# Designing a minibinder against phosphoribosyl-AMP cyclohydrolase

The binder covers a surface of *Caulobacter* phosphoribosyl-AMP cyclohydrolase where a helix ends beside several strands and loops, mixing hydrophobic and charged side chains. It is a 71-residue minibinder that lays two helices across this patch.

Target: MTVSSIFPPAADKTALERGAAIMPRFDANGLVAAIAQHADTGEILMFAWMNDEALKLTLDTGIAHYFSRSRNSLWKKGETSGQLQIVTELRIDCDQDAVLIKVRPQGDGGACHVGFRSCFYRVWENGALVEREA

Starting binder: GEEEEEEEEEEEQEIINSLESWRAKANRNLAKKYSDKEYEEIVEYQYKLVEEVKEEFKKRRLKRRLKRKKQ

Every structure here is modelled, and every effect on binding comes from computation rather than experiment. Each variant makes swaps in the parent, the best binder so far.

## 1. L30E

Q: Leu30, in the binder's first helix, grazes the target's Asp60. What does L30E do?

A: It is predicted to diminish binding, and no reliable pose emerges. A carboxylate this close to Asp60 is probably repelled.

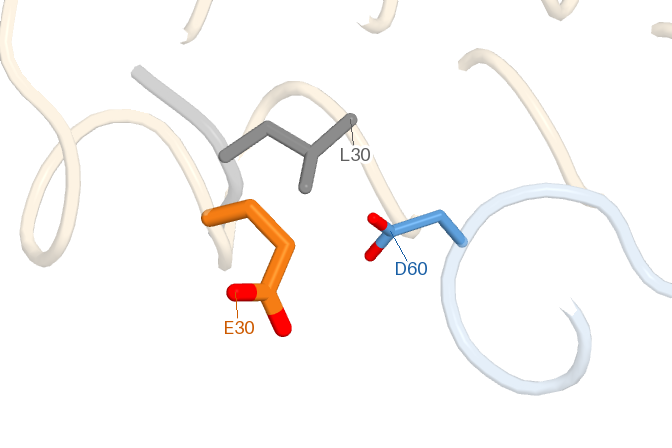
L30E near the target's Asp60, with the old side chain gray, the new one orange and target residues blue. In every panel, a dashed line is a polar contact in that particular model; the text follows the consensus of the predictions, so the two can differ.

## 2. Y34F + E52V

Q: The binder's loop residue Tyr34 rests against the target's Lys56 and Asp60, hydrogen-bonding to the latter. Binder Glu52 brushes target Lys76 and Leu84. How does Y34F + E52V fare?

A: The pair is predicted to diminish binding sharply, leaving the pose uncertain. Phenylalanine lacks the hydroxyl that can bond to Asp60, a plausible cause, though neither swap is tested alone.

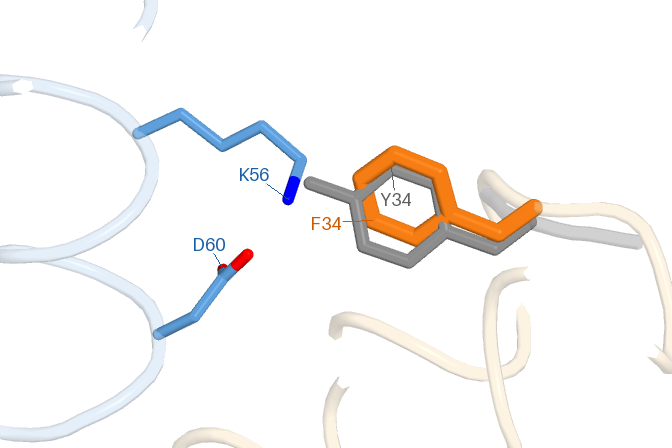
Y34F overlaid on the parent's pose, beside target Lys56 and Asp60.

## 3. I15W

Q: Ile15, in the binder's first helix, sits against Ile86 on a target strand. What follows from I15W?

A: This swap is predicted to diminish binding. The variant cannot be placed reliably, perhaps because the indole is too bulky for a spot that accommodates isoleucine.

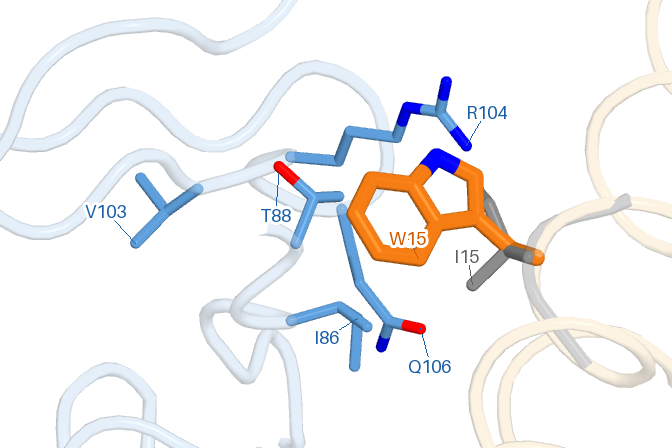
I15W overlaid on the parent's pose, near target Ile86, Thr88 and Gln106.

## 4. I42F + V53T

Q: In the binder's second helix, Ile42 contacts the target's Asp60, while Val53 skims its Ile63, Leu84 and Ile86. What comes of I42F + V53T?

A: Together they are predicted to diminish binding greatly, with no dependable pose. The ring may crowd the target helix, or threonine's hydroxyl may suit its hydrophobic neighbours poorly.

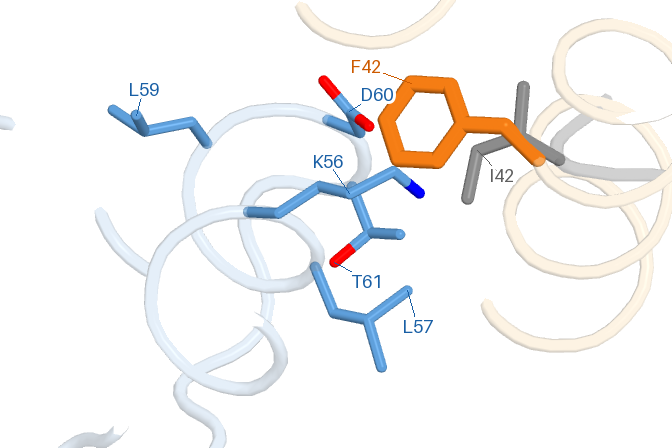
I42F overlaid on the parent's pose, facing target Lys56, Leu57 and Asp60.

## 5. L19T + E56R + F57V

Q: Binder Leu19 lies against target Ile63 and Ile86. Binder Glu56 just reaches target Ser81 and Gly82, and binder Phe57 leans on target Gln106. What does L19T + E56R + F57V do?

A: The variant is predicted to diminish binding severely, and its placement is unresolved. Shrinking Leu19 and Phe57 probably removes hydrophobic packing, but arginine's part cannot be separated.

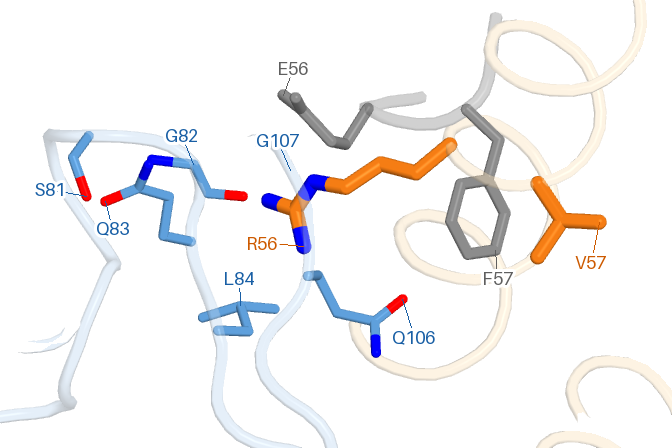
E56R and F57V near target Ser81, Gly82 and Gln106.

## 6. W22Y

Q: Trp22, in the binder's first helix, hydrogen-bonds to the backbone of target Leu59 and covers target Gly62, Val87 and Thr88. What is the effect of W22Y?

A: This single swap is predicted to diminish binding greatly, and no trustworthy pose remains. Tyrosine is aromatic too, but probably cannot reproduce both the indole's broad face and the position of its NH donor.

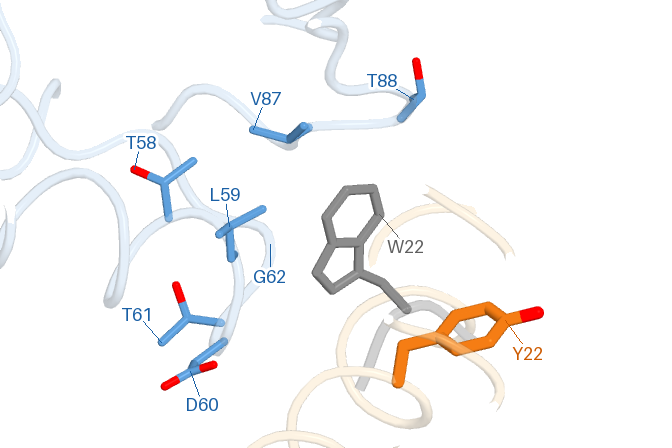
W22Y among target Leu59, Gly62, Val87 and Thr88.

## 7. L30M + I42V + V53E

Q: The binder's Leu30 grazes target Asp60, its Ile42 presses on that aspartate, and its Val53 skims target Ile63, Leu84 and Ile86. How does L30M + I42V + V53E compare?

A: The combination is predicted to diminish binding, without a settled pose. A charge at position 53, facing hydrophobic residues, is a likely liability, although the milder swaps may contribute.

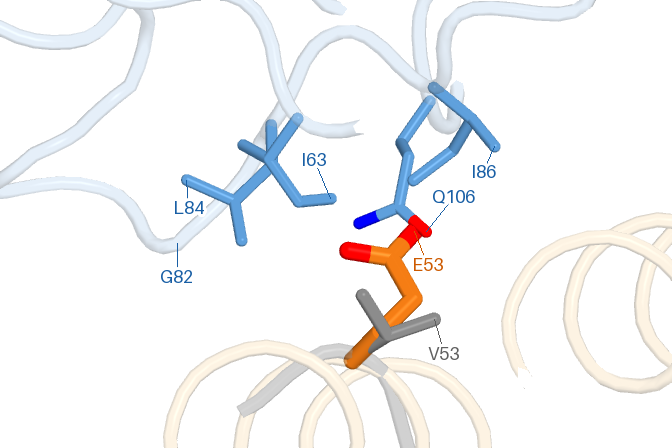
V53E overlaid on the parent's pose, near target Ile63, Leu84 and Ile86.

## 8. E14K + R60Q

Q: Binder Glu14 has no lasting target contact, and Arg60, in the binder's second helix, only brushes target Gly107. What does E14K + R60Q do?

A: It is predicted to boost binding and becomes the parent. Lys14 makes no steady contact either, while Gln60 settles against Gly107. Binder Tyr34 also gains target Ile6, binder Glu56 packs against target Gly82, and binder Val53 forms a backbone hydrogen bond with target Gln106. The shorter glutamine may let the helix seat closer, though Lys14 could help indirectly.

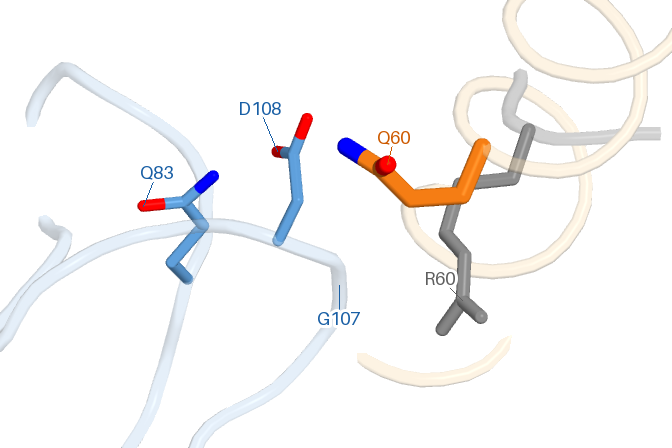
R60Q beside target Gly107 and Asp108.

## 9. R23Q

Q: Arg23, in the binder's first helix, holds no steady contact with the target. What happens with R23Q?

A: The swap is predicted to boost binding and is carried forward. Gln23 lies against target Thr61 and hydrogen-bonds to its backbone. Helix ends expose carbonyls, and glutamine's amide seems to have the reach to serve one.

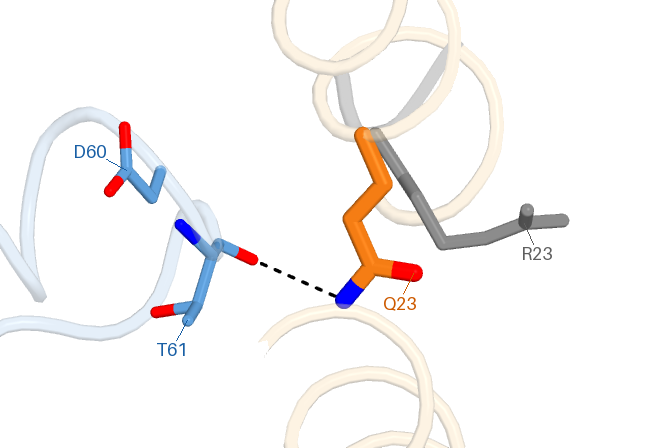
R23Q beside target Asp60 and Thr61.

## 10. I42R

Q: In this parent, binder Ile42 only lightly touches target Lys56, Leu57 and Asp60. What does I42R bring?

A: It is predicted to diminish binding. Arg42 forms a salt bridge with Asp60, but binder Leu19 loses its packing on target Ile86. Making room for arginine may shift the binder, costing more than the charge pair returns.

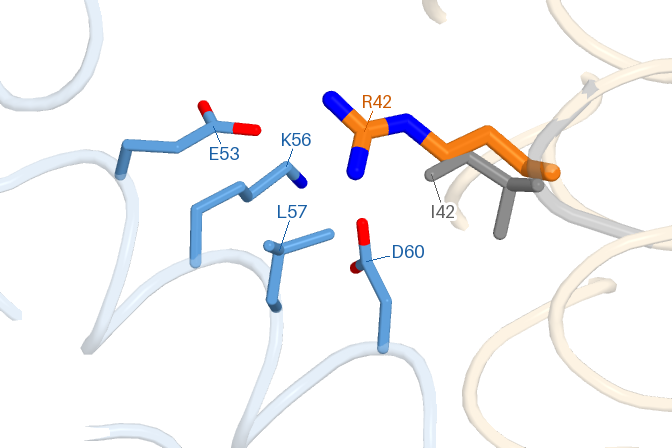
I42R near target Lys56, Leu57 and Asp60.

## 11. E52M

Q: Binder Glu52 now forms a salt bridge with Lys76 on a target loop. How does E52M fare?

A: It is predicted to leave binding about unchanged, so the parent stays. Met52 gives up the bridge and packs against target Leu84, apparently an even trade.

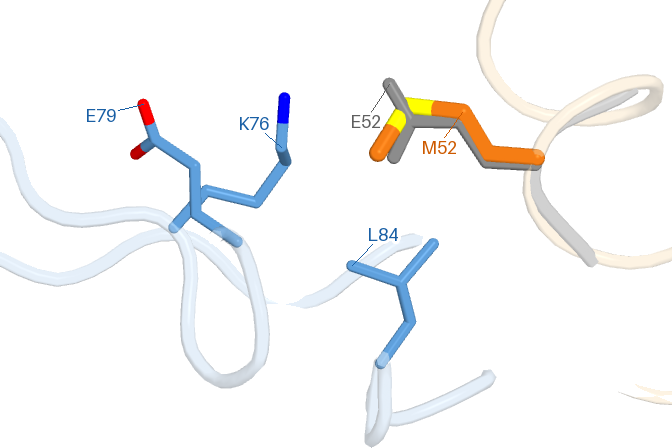
E52M near target Lys76, Glu79 and Leu84.

## 12. L19Y + W22L

Q: Binder Leu19 contacts target Gly62, Ile63 and Ile86. Binder Trp22 bonds to the target's Leu59 backbone and spans its Gly62, Val87, Thr88 and Glu89. What does L19Y + W22L do?

A: Moving the aromatic ring along the helix is predicted to diminish binding sharply, and the pose becomes unreliable. Leucine cannot supply the indole's hydrogen bond, which fits the W22Y result, and Tyr19 may add crowding.

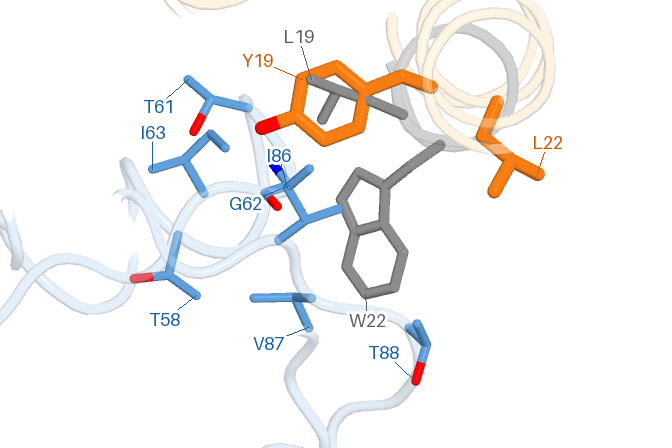
L19Y and W22L overlaid on the parent's pose, near target Gly62, Ile63, Ile86 and Val87.

## 13. F57Y + Q60G

Q: The binder's Phe57 and Gln60 rest on target Gln106 and Gly107, respectively. What follows from F57Y + Q60G?

A: These swaps are predicted to diminish binding greatly, with no clear placement. Glycine removes a contacting side chain and may loosen the helix, but the added hydroxyl at 57 could share the blame.

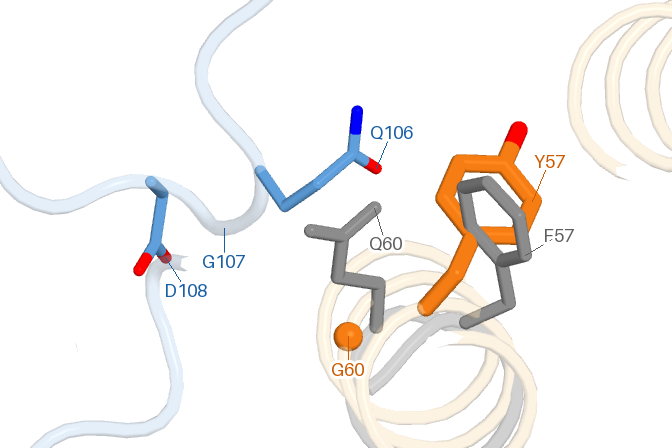
F57Y and Q60G overlaid on the parent's pose, near target Gln106, Gly107 and Asp108.

## 14. Q23S

Q: Binder Gln23 packs against target Thr61 and bonds to its backbone. What is the effect of Q23S?

A: It is predicted to diminish binding by a wide margin. Ser23 only grazes target Asp60 and Thr61, and binder Trp22 exchanges target Glu89 for Thr61. Serine is probably too short for the hydrogen bond. Arginine lacked that bond too, so this may not explain the whole drop.

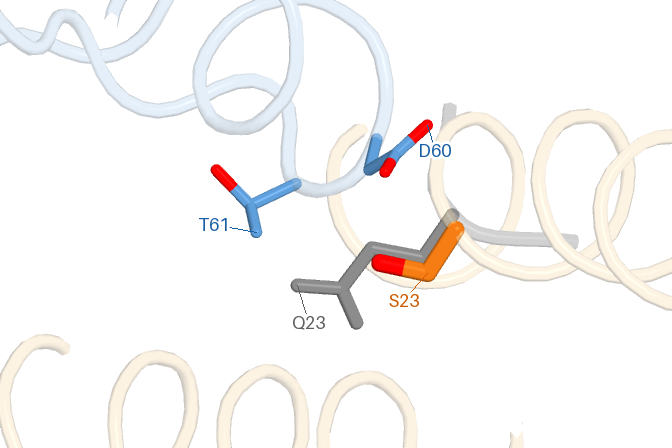
Q23S beside target Asp60 and Thr61.

## 15. S18Y + A26R + Q46H

Q: Binder Ser18 has no steady contact, and binder Ala26 sits against target Asp60. Binder Gln46 bonds to that aspartate's backbone and touches target Thr61. How does S18Y + A26R + Q46H fare?

A: The trio is predicted to diminish binding severely. Tyr18, Arg26 and His46 bond to the backbones of target Val87, Leu59 and Thr61, respectively. Tyr18 also packs on target Ile86, and His46 on Thr61. However, binder Leu19 loses target Gly62, and binder Trp22 leaves target Thr88 and Glu89 while gaining Thr61. The added bulk probably dislodges these central residues.

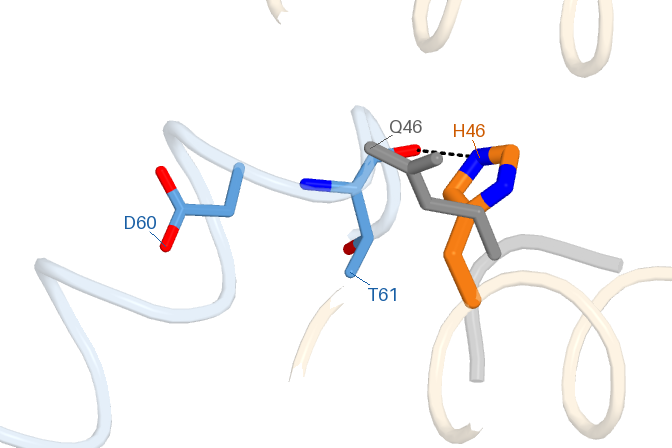
Q46H beside target Asp60 and Thr61.

## 16. Q46K + L49K + K63E

Q: Binder Gln46 engages target Asp60 and Thr61, binder Leu49 lies against target Thr61, Ile63 and Lys76, and binder Lys63 forms a salt bridge with target Asp108. What does Q46K + L49K + K63E do?

A: It is predicted to diminish binding greatly, and no credible pose results. Each swap could hurt: Lys46 removes the amide, Lys49 brings positive charge near Lys76, and Glu63 brings negative charge near Asp108.

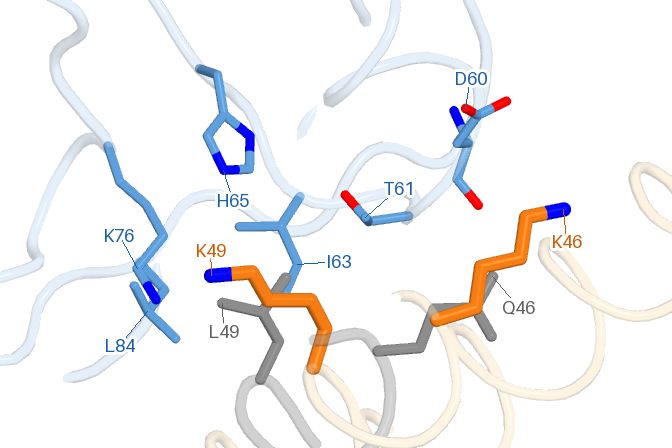
Q46K and L49K near target Asp60, Thr61, Ile63 and Lys76.

## 17. E12D + E56I + F57M

Q: Binder Glu12 has no steady contact. Binder Glu56 touches target Gly82, Gln106 and Gly107, and binder Phe57 leans on Gln106. What comes of E12D + E56I + F57M?

A: The variant is predicted to boost binding and replaces the parent. Asp12 makes no lasting contact, Ile56 packs against target Leu84 and Gln106, and Met57 only brushes Gln106. Binder Trp22 loses target Glu89. Hydrophobic contact between Ile56 and Leu84 is a plausible source of the gain, though no variant isolates it.

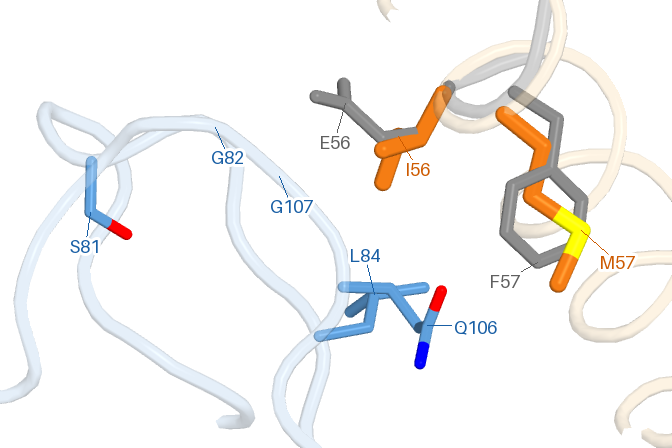
E56I and F57M near target Gly82, Leu84 and Gln106.

## The resulting design

Variant 17 is the best overall. It carries E12D + E14K + R23Q + E56I + F57M + R60Q, which together are predicted to boost binding greatly over the start, with a confidently modelled interface.

Final binder: GEEEEEEEEEEDQKIINSLESWQAKANRNLAKKYSDKEYEEIVEYQYKLVEEVKEIMKKQRLKRRLKRKKQ

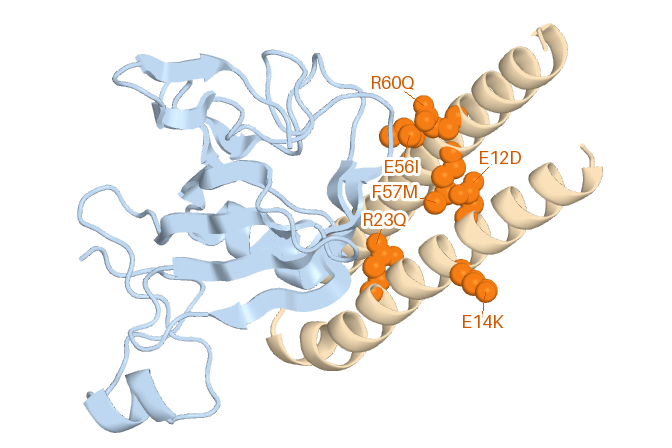
The final complex, with the target pale blue, the binder pale orange and side chains that differ from the start as orange spheres.

## What this target wants

At the end of the target's helix, the predictions favor hydrogen bonds to the backbone of Leu59, Asp60 and Thr61, supplied by binder Trp22, Gln46 and Gln23. Single swaps support the indole at 22 and the amide at 23 most directly. Binder Tyr34 and Tyr45 add bonds to target Asp60 and His65.

Over the target's Ile63, Leu84 and Ile86, the predictions favor moderately sized aliphatic side chains: binder Leu19, Leu49, Val53 and Ile56, although these are never varied alone. At the rim, binder Gln60 and Lys63 meet target Asp108, and position 52 accepts glutamate or methionine.

The predictions argue against glutamate at binder position 30, tryptophan at 15, arginine at 42, tyrosine at 22 and serine at 23. New salt bridges and hydrogen bonds appear not to pay when they disturb the packing of binder Leu19 and Trp22.